Q: The target is the hydrogenase maturation protease of Clostridium thailandense.

Target sequence: MNKKIIAVGNMVMCDDGIGIKIAEFLHYDFKLLGYDTIIIETNIENCMDKIEDSDFLIVVGSSYYDIEPGTINLTPLNEVNLDSLYFSQYILNLLELIKTSNKNVSGFLISVEASEFYFNPDLSYDLNSKLDTICKKLLNYISVINRLNLIS

Starting minibinder: MTLKTHDDLTAFMRERGFDDEEVEIGIGYAKGEAAKFSPEQKKLVAEFSKKLDAAMEAEAAKQ

Modelled complex:
Amino acid sequence: MNKKIIAVGNMVMCDDGIGIKIAEFLHYDFKLLGYDTIIIETNIENCMDKIEDSDFLIVVGSSYYDIEPGTINLTPLNEVNLDSLYFSQYILNLLELIKTSNKNVSGFLISVEASEFYFNPDLSYDLNSKLDTICKKLLNYISVINRLNLIS
Amino acid sequence: MTLKTHDDLTAFMRERGFDDEEVEIGIGYAKGEAAKFSPEQKKLVAEFSKKLDAAMEAEAAKQ
């Protein structure tokens, strides 16, 4: 079973880049936990060669529930509502492509609530000010998932 | 236990003191259901997330 973290989003649309920013800061920590990190900025179709049958995936991207920015949600991949208006379109496009590819993958979506969505190559002030805390929380989630699945 | 599926996540939460309503809120809202969140429900999702963050932090510390 190969373990992969897939960070998706549009880096020029402000907080839609949060998943990729997290992966840029944490890729070494993820590697120490045994995860390959895949960063997908806009061209989702080109990543399908990197996703293999029976992979365990943690997808990281932005959400838009209009709740406190930086809020983290954890969702089993097979339970994500593909018609949702509350997730980054890049998350939904990736999951739709995986579904149609007939690859049997498992894992989770970890979504981080955006503060702002508009043309901006940097994170909003709000998310940028919380980035260290968000990264610590993400690492906690992924470390726990990793440890519990090693014991089984 | 593992942490791979819906049932695993439910068990993880219950073992850490989440009641049935908290588990339902976390799973139901995290799925991204369109157009169903009142202001009160959004506040509950944020509170649930903080509780889950704390549970994950405590679990991570158990090395």

A: All structures and binding effects here are computational predictions; none comes from a laboratory measurement.

Q: The binder's loop residue Phe37 rests against target Tyr65 and Tyr86. What is the predicted binding consequence of Phe37 to Asn?

A: None. Asn37 hydrogen-bonds to the backbone of target Tyr65, perhaps offsetting the lost aromatic packing. The starting design remains the incumbent.

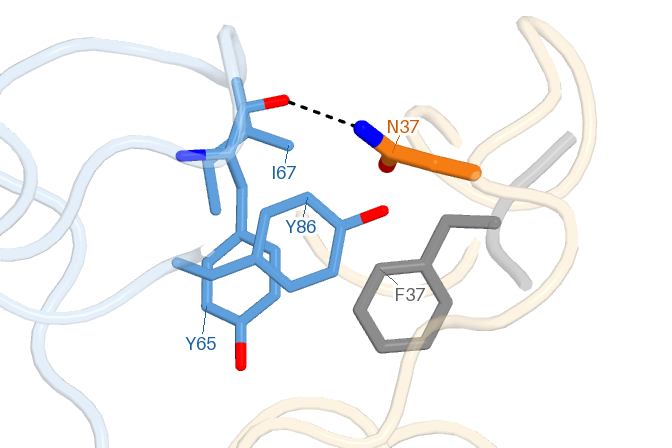
Phe37 to Asn near target Tyr65, Ile67 and Tyr86, with the old side chain gray, the new one orange and target residues blue. Each close-up shows one of several predicted models, with close polar atoms joined by dashes; the text counts only contacts that most of the models share.

Q: The backbone of binder Gly32, in a loop, hydrogen-bonds to target Tyr65, Asn81 and Ser84, while Ala60 in helix 3 touches target Asn140. Does Gly32 to Leu with Ala60 to Ser tighten or loosen the modelled complex?

A: It loosens it greatly. Ser60 hydrogen-bonds to target Asn140, but Leu32 loses glycine's bonds, and neighbouring backbone bonds go too. Leucine may crowd the loop, though neither mutation is isolated.

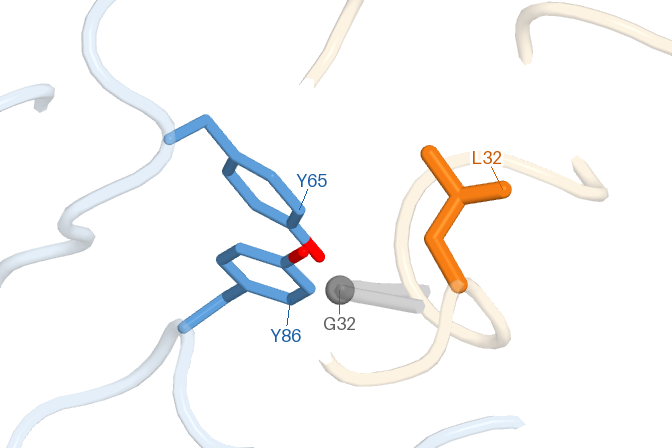
Gly32 to Leu near target Tyr65 and Tyr86, with the old binder laid onto the new pose.

Q: Binder Asp53, in helix 3, forms a salt bridge with target Lys137 and hydrogen-bonds to Tyr141. Does Asp53 to Met enhance predicted binding?

A: No, it reduces it sharply. Met53 lies against target Asn140, Tyr141 and Val144, and the pose shifts. Hydrophobic contact apparently cannot replace the charge pairing and hydrogen bonds.

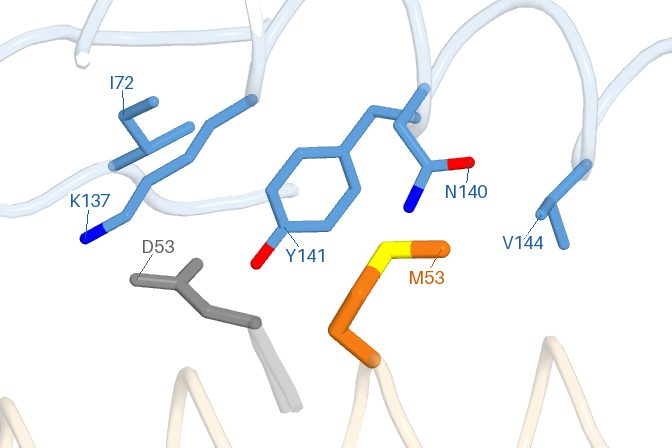
Asp53 to Met among target Ile72, Lys137, Asn140, Tyr141 and Val144.

Q: A turn further along, binder Met56 contacts target Tyr141 and Val144. Is Met56 to Phe expected to enhance or reduce affinity?

A: It is expected to enhance it. Phe56 keeps those partners and reaches target Leu74, so the ring probably fills this hydrophobic patch better. This mutant becomes the incumbent.

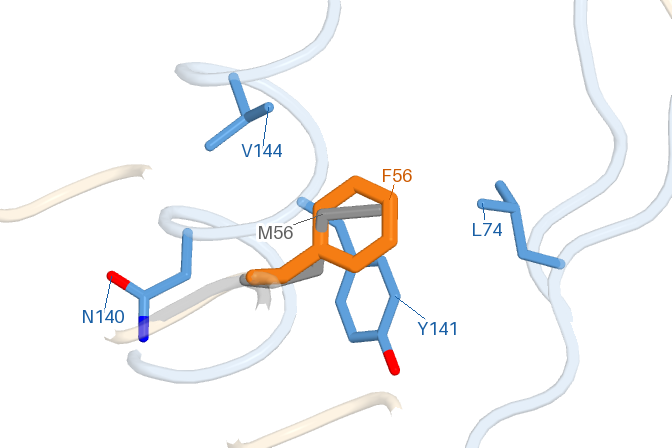
Met56 to Phe beside target Leu74, Asn140, Tyr141 and Val144.

Q: Binder His6, in helix 1, leans on target Glu79. What is the verdict on His6 to Phe?

A: Favourable; predicted binding goes up. Phe6 stays against target Glu79, bonds to it through the backbone and adds Pro76, whose nonpolar ring likely suits phenylalanine. The incumbent now carries Phe6 and Phe56.

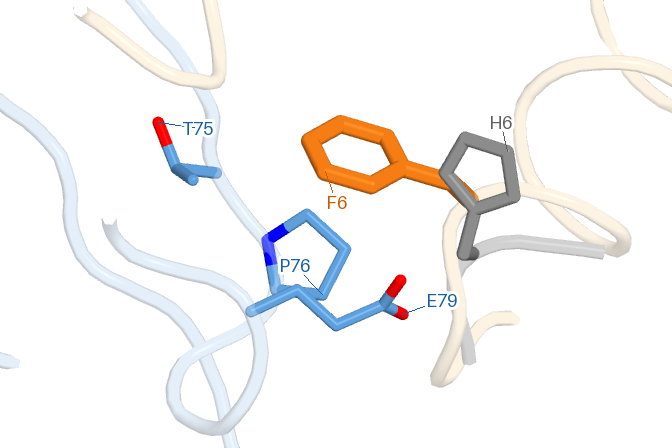
His6 to Phe beside target Thr75, Pro76 and Glu79.

Q: In the binder's opening loop, Met1 grazes target Leu148 and Ser152, while Leu3 nestles against Leu148 and makes a backbone hydrogen bond to Asn149. How would you categorise Met1 to Arg with Leu3 to Asp?

A: Strongly affinity-reducing, by prediction. Arg1 finds no lasting partner, and Asp3 gives up leucine's contacts for a hydrogen bond to target Asn78. Losing a hydrophobic anchor is a plausible cause, but the mutations are not separated.

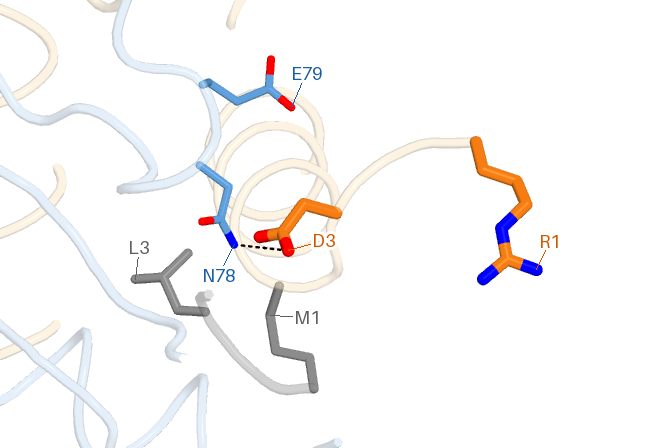
Leu3 to Asp and Met1 to Arg, with target Asn78 and Glu79 and the old binder laid onto the new pose.

Q: Binder Phe37 now touches target Tyr65, and Ser49 in helix 3 brushes target Thr71, Ile72 and Tyr141. What is predicted for binding with Phe37 to Trp plus Ser49 to Lys?

A: Decline. Lys49 meets target Thr71 and hydrogen-bonds to Asn73, but Trp37 makes no stable contact. Binder Tyr29 loses its hold on Thr71 and its bond to Asn73, so lysine may be competing with it, though tryptophan could also be responsible.

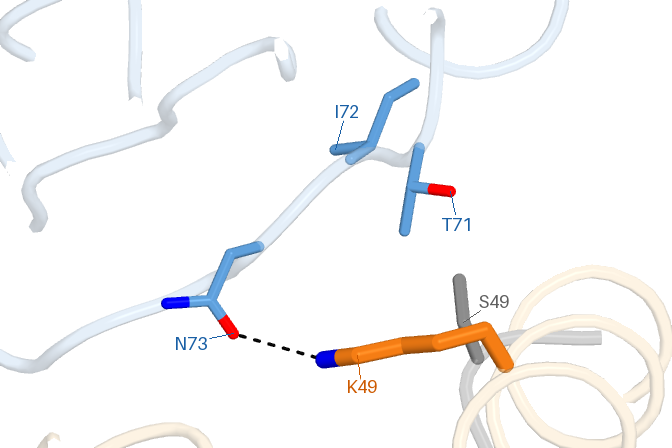
Ser49 to Lys beside target Thr71, Ile72 and Asn73.

Q: Binder Asp53 still bonds to target Lys137 and Tyr141. Does Asp53 to Gln tighten or loosen the modelled complex?

A: It loosens it. Gln53 touches target Lys137, without the salt bridge or the bonds to Tyr141. Polarity alone seems insufficient; the short, charged side chain probably matters.

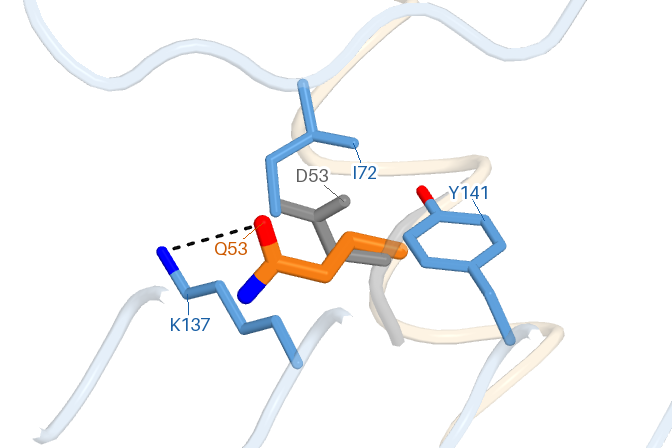
Asp53 to Gln near target Ile72, Lys137 and Tyr141.

Q: Binder Lys4, in the opening loop, lies against target Asn149. Does Lys4 to Arg enhance predicted binding?

A: No, it is essentially unaltered. Arg4 keeps the charge and only skims the target, including Phe108 and Asn149, which suggests little depends on this swap. The incumbent stays.

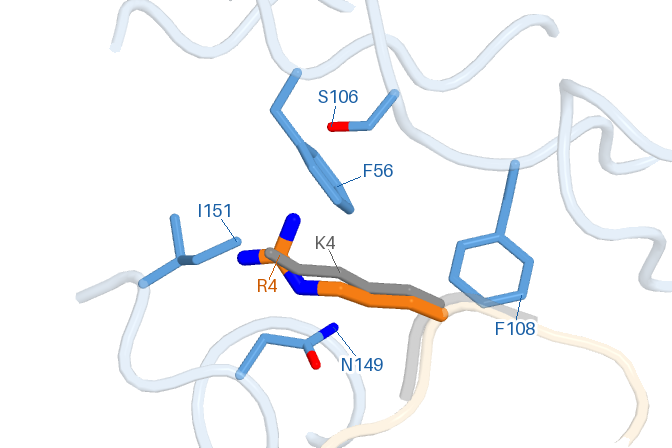
Lys4 to Arg near target Phe56, Ser106, Phe108, Asn149 and Ile151.

Q: Binder Gly26, in helix 2, has no regular target contact, and the backbone of loop residue Ala35 hydrogen-bonds to target Tyr86. Is Gly26 to Leu with Ala35 to Gly expected to enhance or reduce affinity?

A: It is expected to enhance it, and both mutations join the incumbent. Leu26 stays off the target and Gly35 hardly reaches it. Some backbone bonds disappear, while binder Ala30 gains one to target Asn73, and binder Ala34 and Lys42 engage target Tyr65. Leucine may steady the helix, or glycine may let the loop resettle; the contacts don't decide between them.

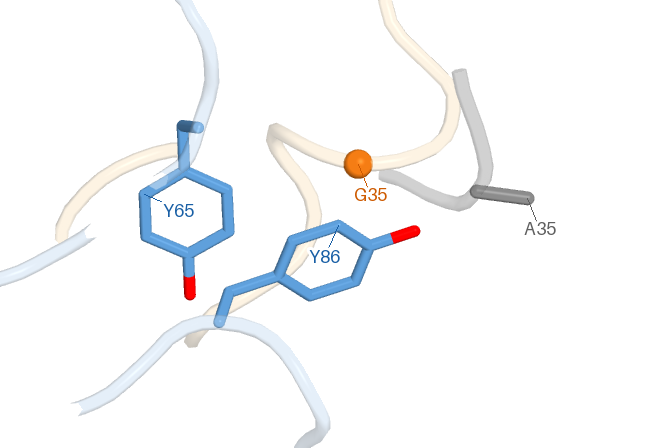
Ala35 to Gly near target Tyr65 and Tyr86, with the old binder laid onto the new pose.

Q: Binder Leu3 holds target Leu148 and Asn149, while the terminal Gln63 has no consistent partner. What is the verdict on Leu3 to Ile with Gln63 to His?

A: Neutral; predicted binding is about flat. Ile3 preserves leucine's contacts, as a similar hydrophobic residue might, and His63 touches target Arg147 without evident benefit. Neither is kept.

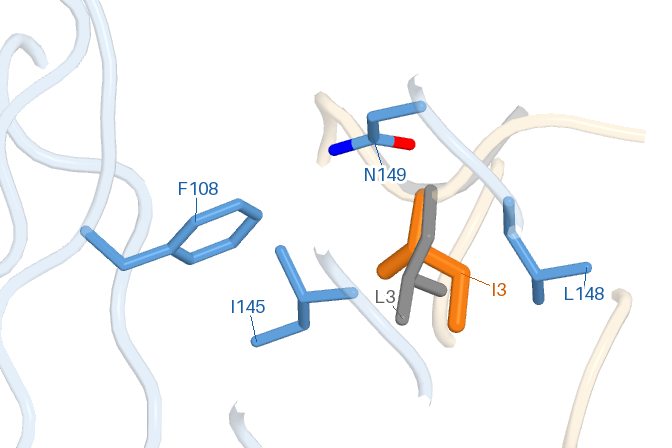
Leu3 to Ile beside target Phe108, Ile145, Leu148 and Asn149.

Q: Binder Asp53 pairs with target Lys137 and Tyr141, and binder Phe56 covers Tyr141 and Val144. How would you categorise Asp53 to Gln with Phe56 to Tyr?

A: Strongly affinity-reducing in the model, which cannot place this mutant reliably, so no new contacts can be read. Gln53 alone already hurts the earlier incumbent. Tyrosine's hydroxyl may add a penalty in a hydrophobic patch, but that is conjecture.

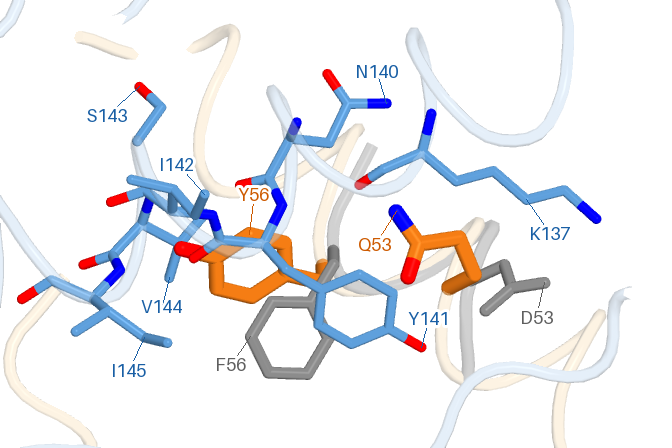
Asp53 to Gln and Phe56 to Tyr near target Lys137, Tyr141 and Val144, with the mutant laid onto the earlier design's pose.

Q: Binder Lys42, in helix 3, touches target Ile67 and hydrogen-bonds to the backbone of Tyr65. What is the predicted binding consequence of Lys42 to Phe?

A: Decline. Phe42 still meets target Ile67, but its ring cannot donate the hydrogen bond, which likely explains the loss.

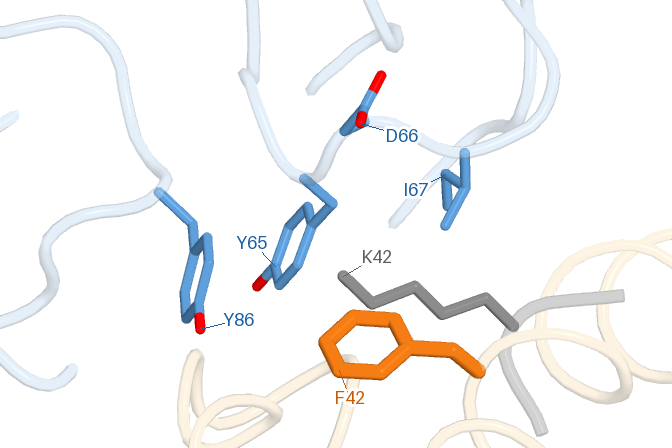
Lys42 to Phe near target Tyr65, Asp66, Ile67 and Tyr86.

Q: Binder loop residues Gly17 and Glu33 make no sustained target contact. Does Gly17 to Asp with Glu33 to Lys tighten or loosen the modelled complex?

A: Neither; it is about unchanged. The new residues also stay clear of the target, presumably leaving their charges to the solvent. The incumbent stands.

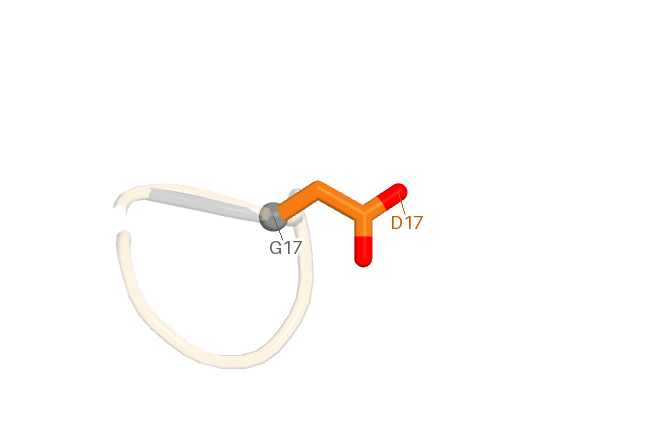
Gly17 to Asp, with no target residue close enough to be drawn.

Q: Binder Gly32 now only grazes target Tyr65. Does Gly32 to Ala enhance predicted binding?

A: No, it reduces it. Ala32 presses against target Tyr65, while binder Ala30 and Lys42 lose their bonds to target Asn73 and Tyr65. Even a methyl group may disturb this loop, consistent with the Leu32 mutant.

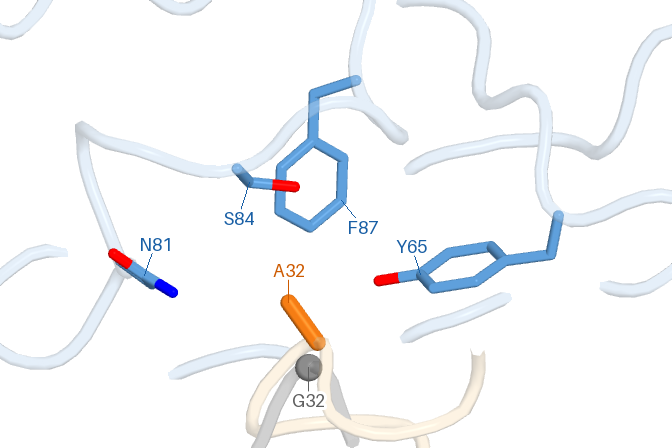
Gly32 to Ala near target Tyr65, Asn81, Ser84 and Phe87.

Q: Binder Thr2, in the opening loop, skims target Leu148 and Asn149, and binder Ala60 touches target Asn140. Is Thr2 to Lys with Ala60 to Leu expected to enhance or reduce affinity?

A: It is expected to do neither. Lys2 remains peripheral. Leu60 adds target Ser143 and Val144, but binder Glu59 loses its salt bridge to target Arg147, so the effects may cancel. The incumbent is retained.

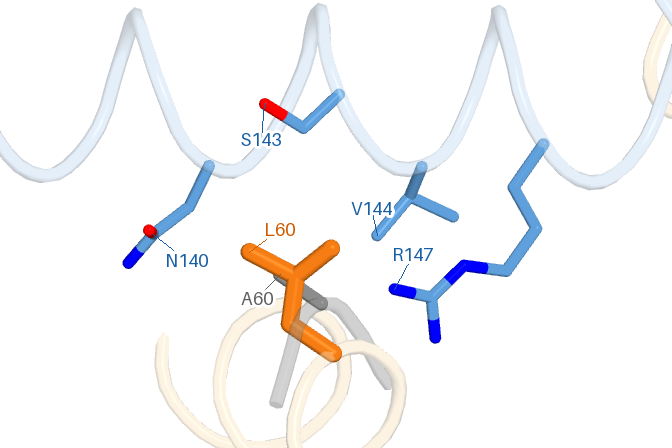
Ala60 to Leu beside target Asn140, Ser143, Val144 and Arg147.

Q: Which design is best overall?

A: The incumbent carrying His6 to Phe, Gly26 to Leu, Ala35 to Gly and Met56 to Phe. It is predicted to bind far better than the start, with a confidently modelled interface.

Final sequence: MTLKTFDDLTAFMRERGFDDEEVEILIGYAKGEAGKFSPEQKKLVAEFSKKLDAAFEAEAAKQ

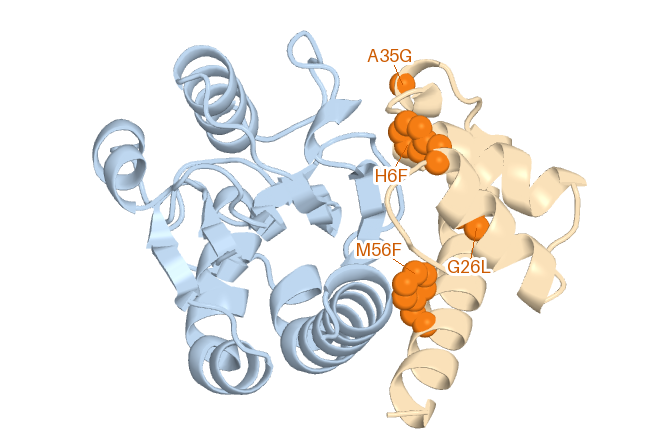
The whole final complex, with the target pale blue, the binder pale orange and side chains that differ from the start as orange spheres.

Q: What does this target want from a binder?

A: The predictions favour aspartate at binder position 53, facing target Lys137 and Tyr141, with phenylalanine at 56 over Tyr141 and Val144. They favour another phenylalanine at 6, against target Pro76 and Glu79, and a hydrophobic leucine or isoleucine at 3, against Leu148.

Around target Tyr65 to Asn73, they favour lysine at binder position 42 as a hydrogen-bond donor and glycine at 32. Binder Tyr29 and Ala30 also grip this stretch, though neither is varied. Leu26 and Gly35 are supported only as a pair.

The models argue against removing the charge at 53, adding a side chain at 32 or putting phenylalanine at 42. With less certainty, because they come in paired mutations, they also disfavour aspartate at 3, lysine at 49 and tyrosine at 56.